A glutamate on a helix, its charged side chain beside a patch of leucine, alanine and valine, marks this site on the target, an antitoxin. The binder is a nanobody with three binding loops, CDR1 to CDR3. All structures and outcomes here come from a prediction model, and real binding may differ.

Target sequence: MNDFRKRITTNPNILTGKPTVAGTRIPVELILKKLAQNTSIDEILSDFPRLTRKDVQAAILYAEKLVEEQVTVH

Starting nanobody: QLQLQESGPGLVKPSETLSLTCTVSGGSISAILILWSWIRQPPGKGLEWIGHILVGVSTKYNPSLENRVTISVDTSKNQFSLKLSSVTAADTAVYYCARADLLSLLRGGPGYRGQGTLVTVSS

The two are predicted to dock like this:
Amino acid sequence: MNDFRKRITTNPNILTGKPTVAGTRIPVELILKKLAQNTSIDEILSDFPRLTRKDVQAAILYAEKLVEEQVTVH
Amino acid sequence: QLQLQESGPGLVKPSETLSLTCTVSGGSISAILILWSWIRQPPGKGLEWIGHILVGVSTKYNPSLENRVTISVDTSKNQFSLKLSSVTAADTAVYYCARADLLSLLRGGPGYRGQGTLVTVSS
């Protein structure tokens, strides 16, 4: 089981079920957007003190897993 | 504009190594949050994911192939490559390279795939 499952939550009552960091309302999308804009991990953690480095990594791994689910054939 | 072009031999002998290269133009192979994949479709079958690389983060392979597959990146040539060793007739397929922006995919956006190249494994 991938470690990101403990850190990423999909709850219909939080942002209409968008994936978020567990215990927060910070969406995976926002984390990925900041990374795509060349925001460093240290700067992200400064902007969102409730996040950890493992939470940022979990956001990336969550999105990576979605690609595997779309194309996987056994 | 972004283009992916597969290249390599169309005919490979059994027991040899299948080697393909994907040349990327209109974008950088080193771009952050971009997932570079190899996919194949055997005749009359569905698409099969071979593996992918997320540069600087991870490389993952289909477990059924992982002992025979290597995906690598050459940033100086803006290319990524597939090597599949010890091939048999079962490895005959159309091989595609593909690009997915993880942020775009999370928002329901499309991936991007090359035209594909047929590789036949035959004596």

Residues are numbered sequentially along each chain, not by an antibody scheme. Each variant is made from, and compared with, the best design so far.

## Pro110Gly

Binder Pro110, in CDR3, has no lasting contact with the target. What does Pro110Gly do?

Prediction: The modelled interaction is about unchanged, and the starting design stays. Glycine makes no lasting contact either. Some packing on target Val67 and Val71 disappears elsewhere, at no evident cost.

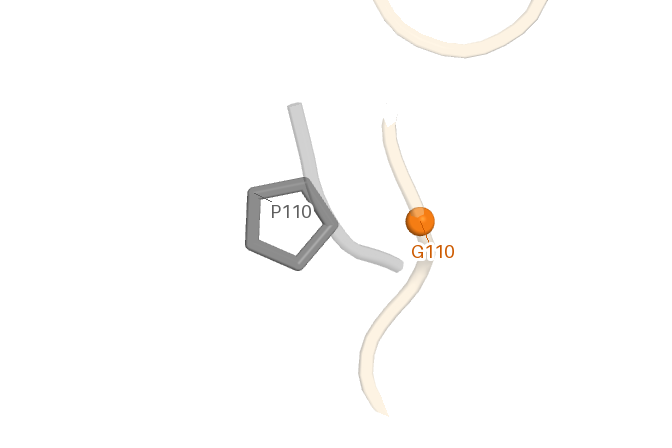
Pro110Gly, with the old binder overlaid on the new pose, the old side chain gray and the new orange; target residues, blue in close-ups, are too distant to appear. These views use one predicted model apiece and draw its polar contacts as dashes; the description keeps to bonds found in a majority of the models.

## Leu54Lys + Leu102Arg

Binder Leu54 in CDR2 grazes target Ile60 and Glu64, while Leu102 in CDR3 rests on target Ala63. How does Leu54Lys + Leu102Arg fare?

Prediction: It comes out far behind, with no reliable placement on the target. A charge against Ala63 may be costly, but the two mutations cannot be separated.

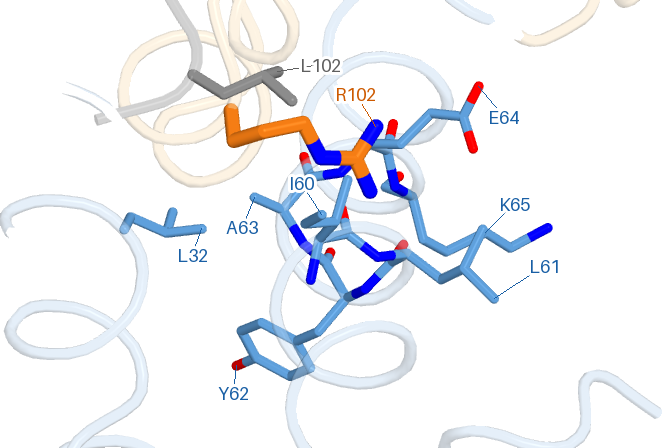
Leu102Arg overlaid on the earlier pose, near target Leu32 and Ile60 through Lys65.

## Leu102His

What if Leu102His alone replaces the leucine against target Ala63?

Prediction: The modelled interaction gets weaker, and the pose is uncertain. A polar ring probably suits alanine's methyl group less well than leucine does.

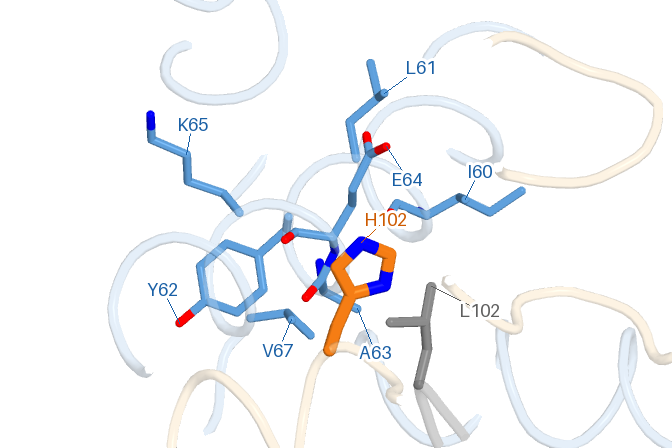
Leu102His overlaid on the earlier pose, with target residues including Ala63, Glu64 and Val67.

## Leu54Arg

Binder Leu54 only brushes target Ile60 and Glu64. What comes of Leu54Arg?

Prediction: The variant comes out about level and is not kept. Arginine forms a salt bridge with Glu64, but binder His52 and Lys60 stop packing against that glutamate and Ser58 loses its hydrogen bond to it. Gain and losses may cancel.

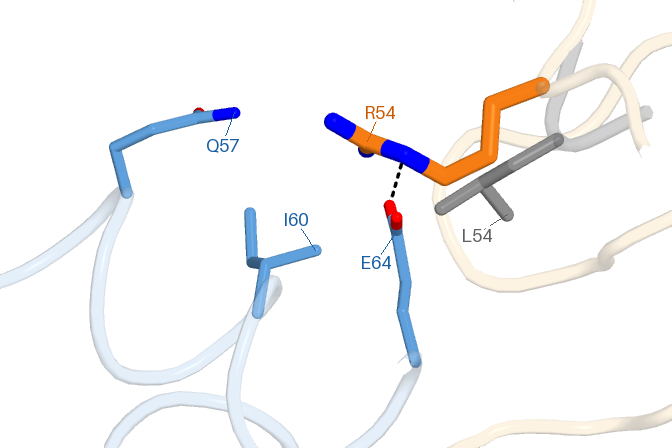
Leu54Arg with target Gln57, Ile60 and Glu64.

## Arg107Ile

Binder Arg107 in CDR3 lies against target Glu29 and forms a salt bridge with it, close to the like charge of target Lys33. Does Arg107Ile help or hurt?

Prediction: It is expected to hurt, and no dependable pose emerges. The salt bridge seems worth more than any relief from repulsion.

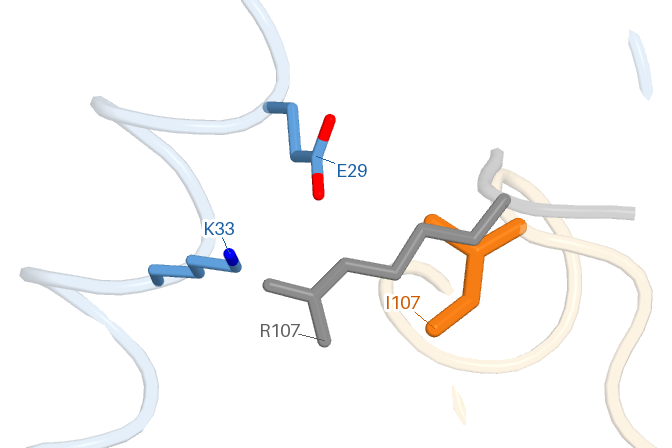
Arg107Ile with target Glu29 and Lys33.

## Leu33Val

Binder Leu33 in CDR1 nestles against target Leu32, Leu35 and Ala36. What does shortening it with Leu33Val do?

Prediction: The modelled interface deteriorates. Valine keeps two partners but misses target Leu32, suggesting that leucine's reach matters. Elsewhere, binder Leu106 trades target Val28 and Glu29 for Leu66, and binder Leu54 settles against Glu64.

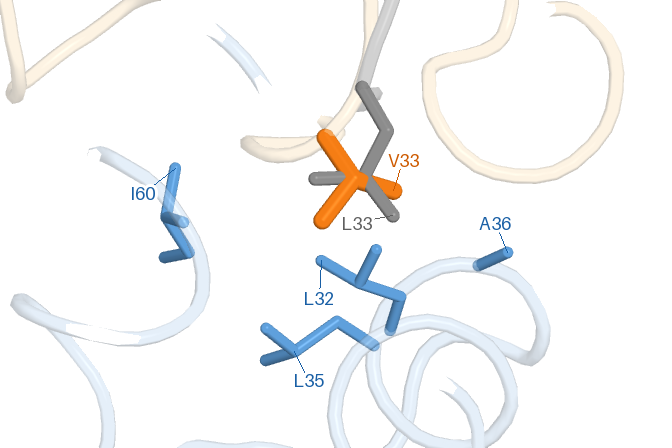
Leu33Val with target Leu32, Leu35, Ala36 and Ile60.

## Ile32Gln + Leu102Gln

Binder Ile32 in CDR1 skims target Leu35 and Ala36, and binder Leu102 sits on Ala63. What follows from Ile32Gln + Leu102Gln?

Prediction: The variant falls behind, with its placement unresolved. Polar amides plausibly suit these nonpolar surfaces poorly, though either mutation could be responsible.

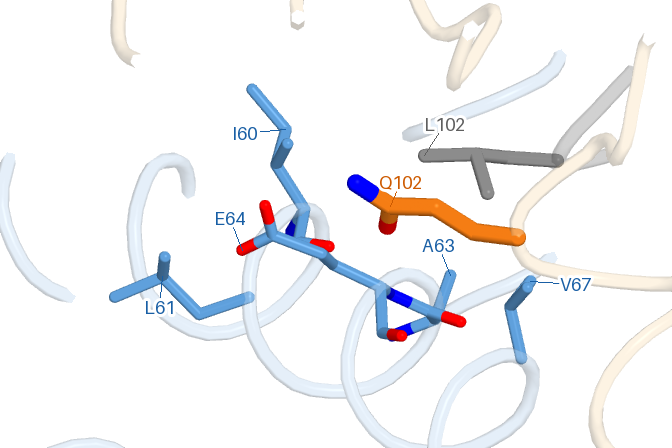
Leu102Gln overlaid on the earlier pose, with target residues including Ile60, Ala63 and Val67.

## Leu102Phe

Leu102Phe keeps the side chain facing target Ala63 hydrophobic. How does it compare?

Prediction: The modelled interaction gets much weaker, leaving no trustworthy pose. Together with the histidine result, this suggests that the space fits leucine's flexible, branched shape better than a rigid ring.

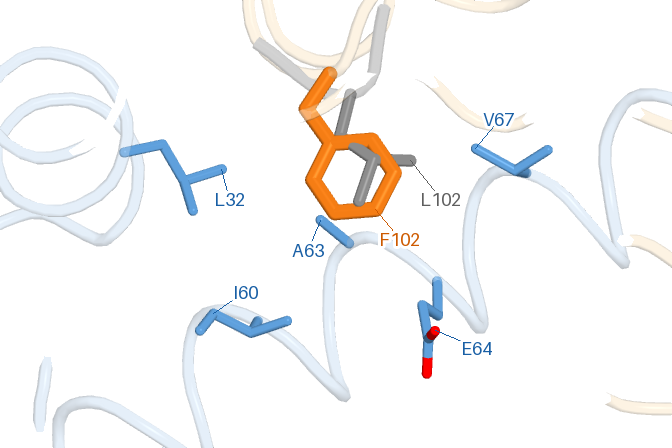
Leu102Phe with target Leu32, Ile60, Ala63, Glu64 and Val67.

## Leu35Phe

The binder's own Leu35, in CDR1, leans on target Glu64 and Val67. What is the effect of Leu35Phe?

Prediction: It is expected to hurt badly, and the binder cannot be placed with confidence. The larger ring may crowd the target helix.

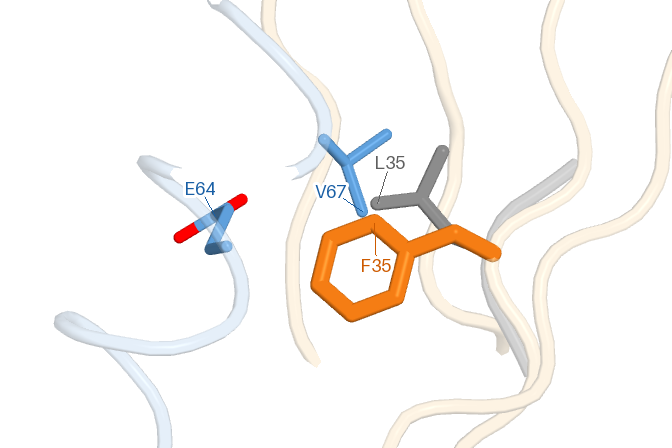
Binder Leu35Phe with target Glu64 and Val67.

## Val57Gly + Ala100Ser

Neither binder Val57 in CDR2 nor Ala100 in CDR3 consistently touches the target. Does Val57Gly + Ala100Ser matter?

Prediction: It comes out ahead and becomes the best design so far. Gly57 still has no steady contact, Ser100 just reaches target Val67, and binder Leu103 loses its packing on target Glu29. These contacts do not explain the gain, and neither mutation can be credited alone.

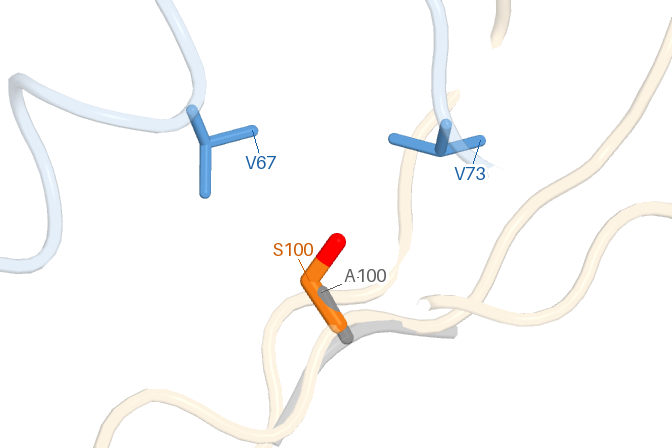
Ala100Ser with target Val67 and Val73.

## Leu54Arg with Gly57 and Ser100 present

Binder Leu54 now lightly touches only target Ile60. What does Leu54Arg do here?

Prediction: The modelled interaction gets stronger, and Arg54 is carried forward. It takes over the salt bridge to target Glu64 from binder Lys60, which now lies against target Glu68. The same mutation made little difference earlier, so its value apparently depends on the surrounding loops.

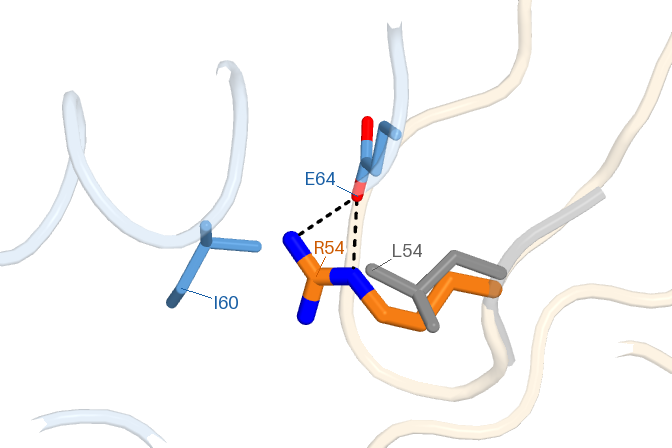
Leu54Arg with target Ile60 and Glu64.

## Ala31Asp

Binder Ala31 in CDR1 has no regular partner on the target. What happens with Ala31Asp?

Prediction: The variant comes out behind. Aspartate finds no partner either, and binder Leu105 gains contact with target Gln70. The contacts leave this decline unexplained.

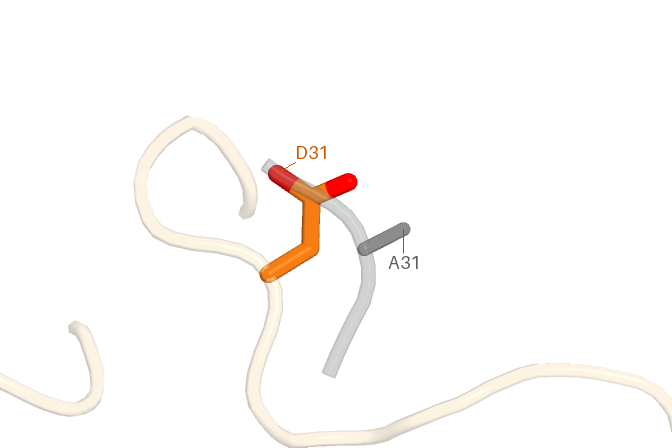
Ala31Asp, with no target residue near enough to show.

## Ser37Met

Binder Ser37 in CDR1 is just within reach of target Val67. How does the longer side chain of Ser37Met fare?

Prediction: The modelled interface deteriorates. Methionine does pack against Val67, while binder Leu106 replaces Leu103 on target Leu32. The added bulk may disturb neighbouring packing, so a new contact need not be a gain.

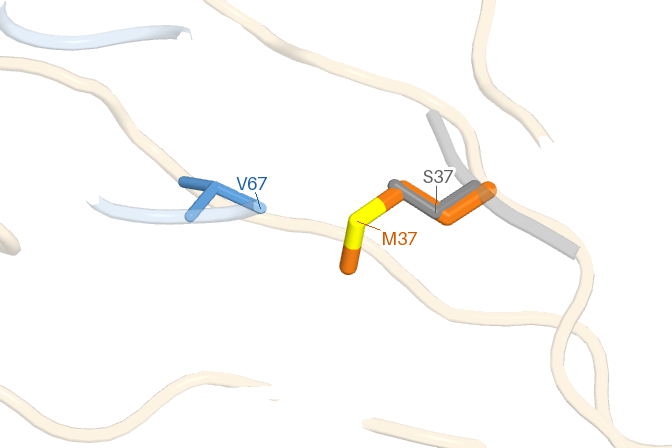
Ser37Met with target Val67.

## Leu33Gly + Arg54Ser

Binder Leu33 covers target Leu32, Leu35 and Ala36, and binder Arg54 pairs with Glu64. What does Leu33Gly + Arg54Ser bring?

Prediction: The modelled interaction becomes far weaker, with no settled pose. Removing both a hydrophobic side chain and a salt-bridging charge is the likely cause, in unknown shares.

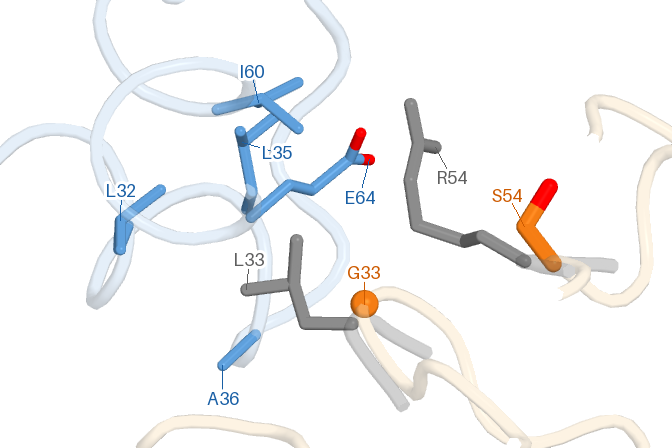
Leu33Gly + Arg54Ser overlaid on the earlier pose, with target Leu32, Leu35, Ala36, Ile60 and Glu64.

## Leu35Phe + Leu103Phe

Binder Leu35 meets target Glu64 and Val67, and Leu103 in CDR3 meets target Leu32 and Lys33. Where does Leu35Phe + Leu103Phe land?

Prediction: It lands far behind, without a credible pose. Leu35Phe alone was already very damaging in the starting design, so this says little about Leu103Phe.

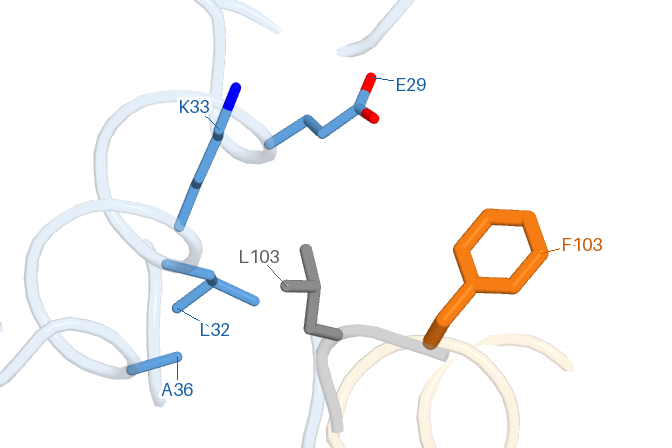
Leu103Phe overlaid on the earlier pose, with target Glu29, Leu32, Lys33 and Ala36.

## Arg107Tyr

Binder Arg107 still rests on target Glu29 and pairs with its charge. What about Arg107Tyr?

Prediction: The modelled interface deteriorates sharply, and the pose is in doubt. Tyrosine can donate a hydrogen bond but, like isoleucine, is uncharged, which points to the positive charge as important.

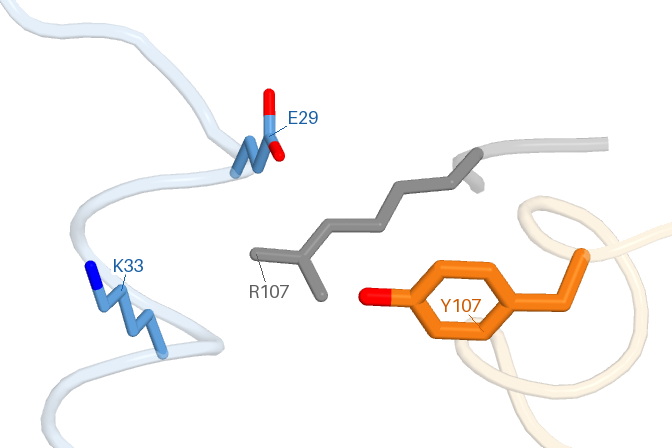
Arg107Tyr overlaid on the earlier pose, with target Glu29 and Lys33.

## Leu103Asp

Binder Leu103 touches both the nonpolar Leu32 and the positive Lys33 of the target. How does Leu103Asp do?

Prediction: It is expected to hurt greatly, and yields no reliable pose. Any attraction to Lys33 probably cannot repay the lost packing and the cost of putting a charge against Leu32.

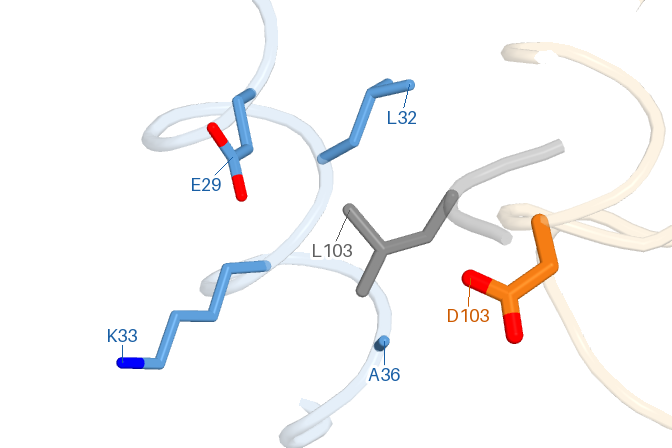
Leu103Asp overlaid on the earlier pose, with target Glu29, Leu32, Lys33 and Ala36.

## Leu35Arg + Leu105Gln

Binder Leu35 contacts target Glu64 and Val67, while Leu105 in CDR3 lies on target Leu66 and Val67. What results from Leu35Arg + Leu105Gln?

Prediction: The variant comes out far behind, its position on the target unclear. Both mutations bring polar groups toward Val67, which may spoil its hydrophobic surroundings, though neither is tested alone.

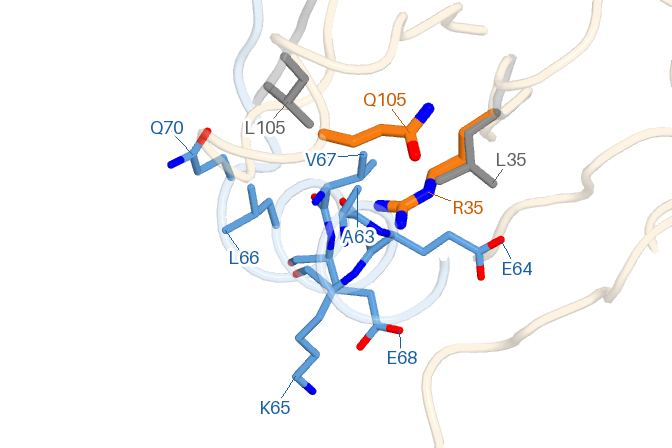
Leu35Arg + Leu105Gln overlaid on the earlier pose, with target Ala63 through Glu68 and Gln70.

## Leu35Val

What if Leu35Val shortens the binder leucine lying against target Glu64 and Val67?

Prediction: The modelled interface improves, and the mutation is kept. Valine touches only Val67. Binder His52 gains a hydrogen bond to Glu64 and Ser100 closes in on Val67, while Lys60 stops packing against target Glu68. Given the losses in variants with phenylalanine or arginine here, a smaller nonpolar side chain may let its neighbours fit better.

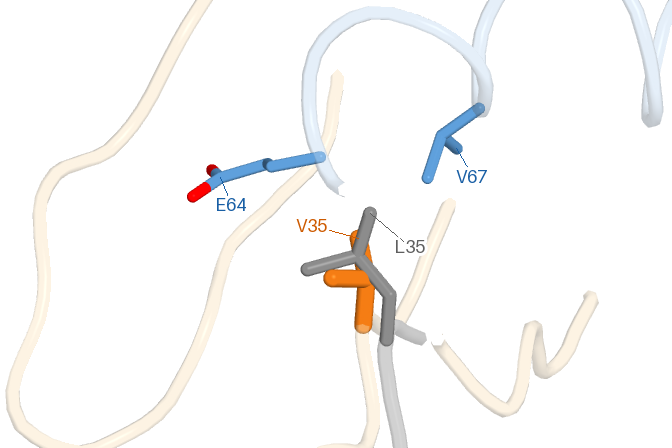
Binder Leu35Val with target Glu64 and Val67.

## The resulting design

The best design overall carries Leu35Val + Leu54Arg + Val57Gly + Ala100Ser. It comes out far ahead of the start in the prediction, with a confidently modelled interface.

Final sequence: QLQLQESGPGLVKPSETLSLTCTVSGGSISAILIVWSWIRQPPGKGLEWIGHIRVGGSTKYNPSLENRVTISVDTSKNQFSLKLSSVTAADTAVYYCARSDLLSLLRGGPGYRGQGTLVTVSS

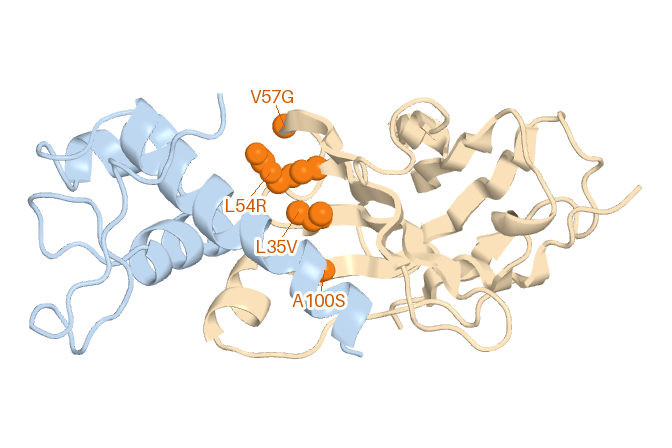
The whole final complex, with the target pale blue, the binder pale orange and the side chains that differ from the start as orange spheres.

## What does this target want from a binder?

The predictions favor aliphatic side chains of closely matched size against the target's helices. Binder Leu33 spans target Leu32, Leu35 and Ala36, where valine falls short, yet at binder position 35 valine does better than leucine against target Val67. In CDR3, Leu102 covers target Ala63 and Glu64, Leu103 covers Leu32 and Lys33, Leu105 covers Leu66, Val67 and Gln70, and Leu106 covers Val28, Glu29 and Tyr62.

Around this core, they favor positive charges facing the target's glutamates: binder Arg107 for Glu29 and, with Gly57 and Ser100 present, Arg54 for Glu64. The final model also has hydrogen bonds from binder His52 to Glu64, and from Ser100 and the Gly109 backbone to target Gln70. Framework residues Ile39, Leu47 and Trp49 together cover target Glu68, Val71 and Thr72, though no variant tests them.

The predictions argue against rings at binder positions 35 and 102, aspartate at 31 or 103, methionine at 37, shortening Leu33, and removing the charge at 107.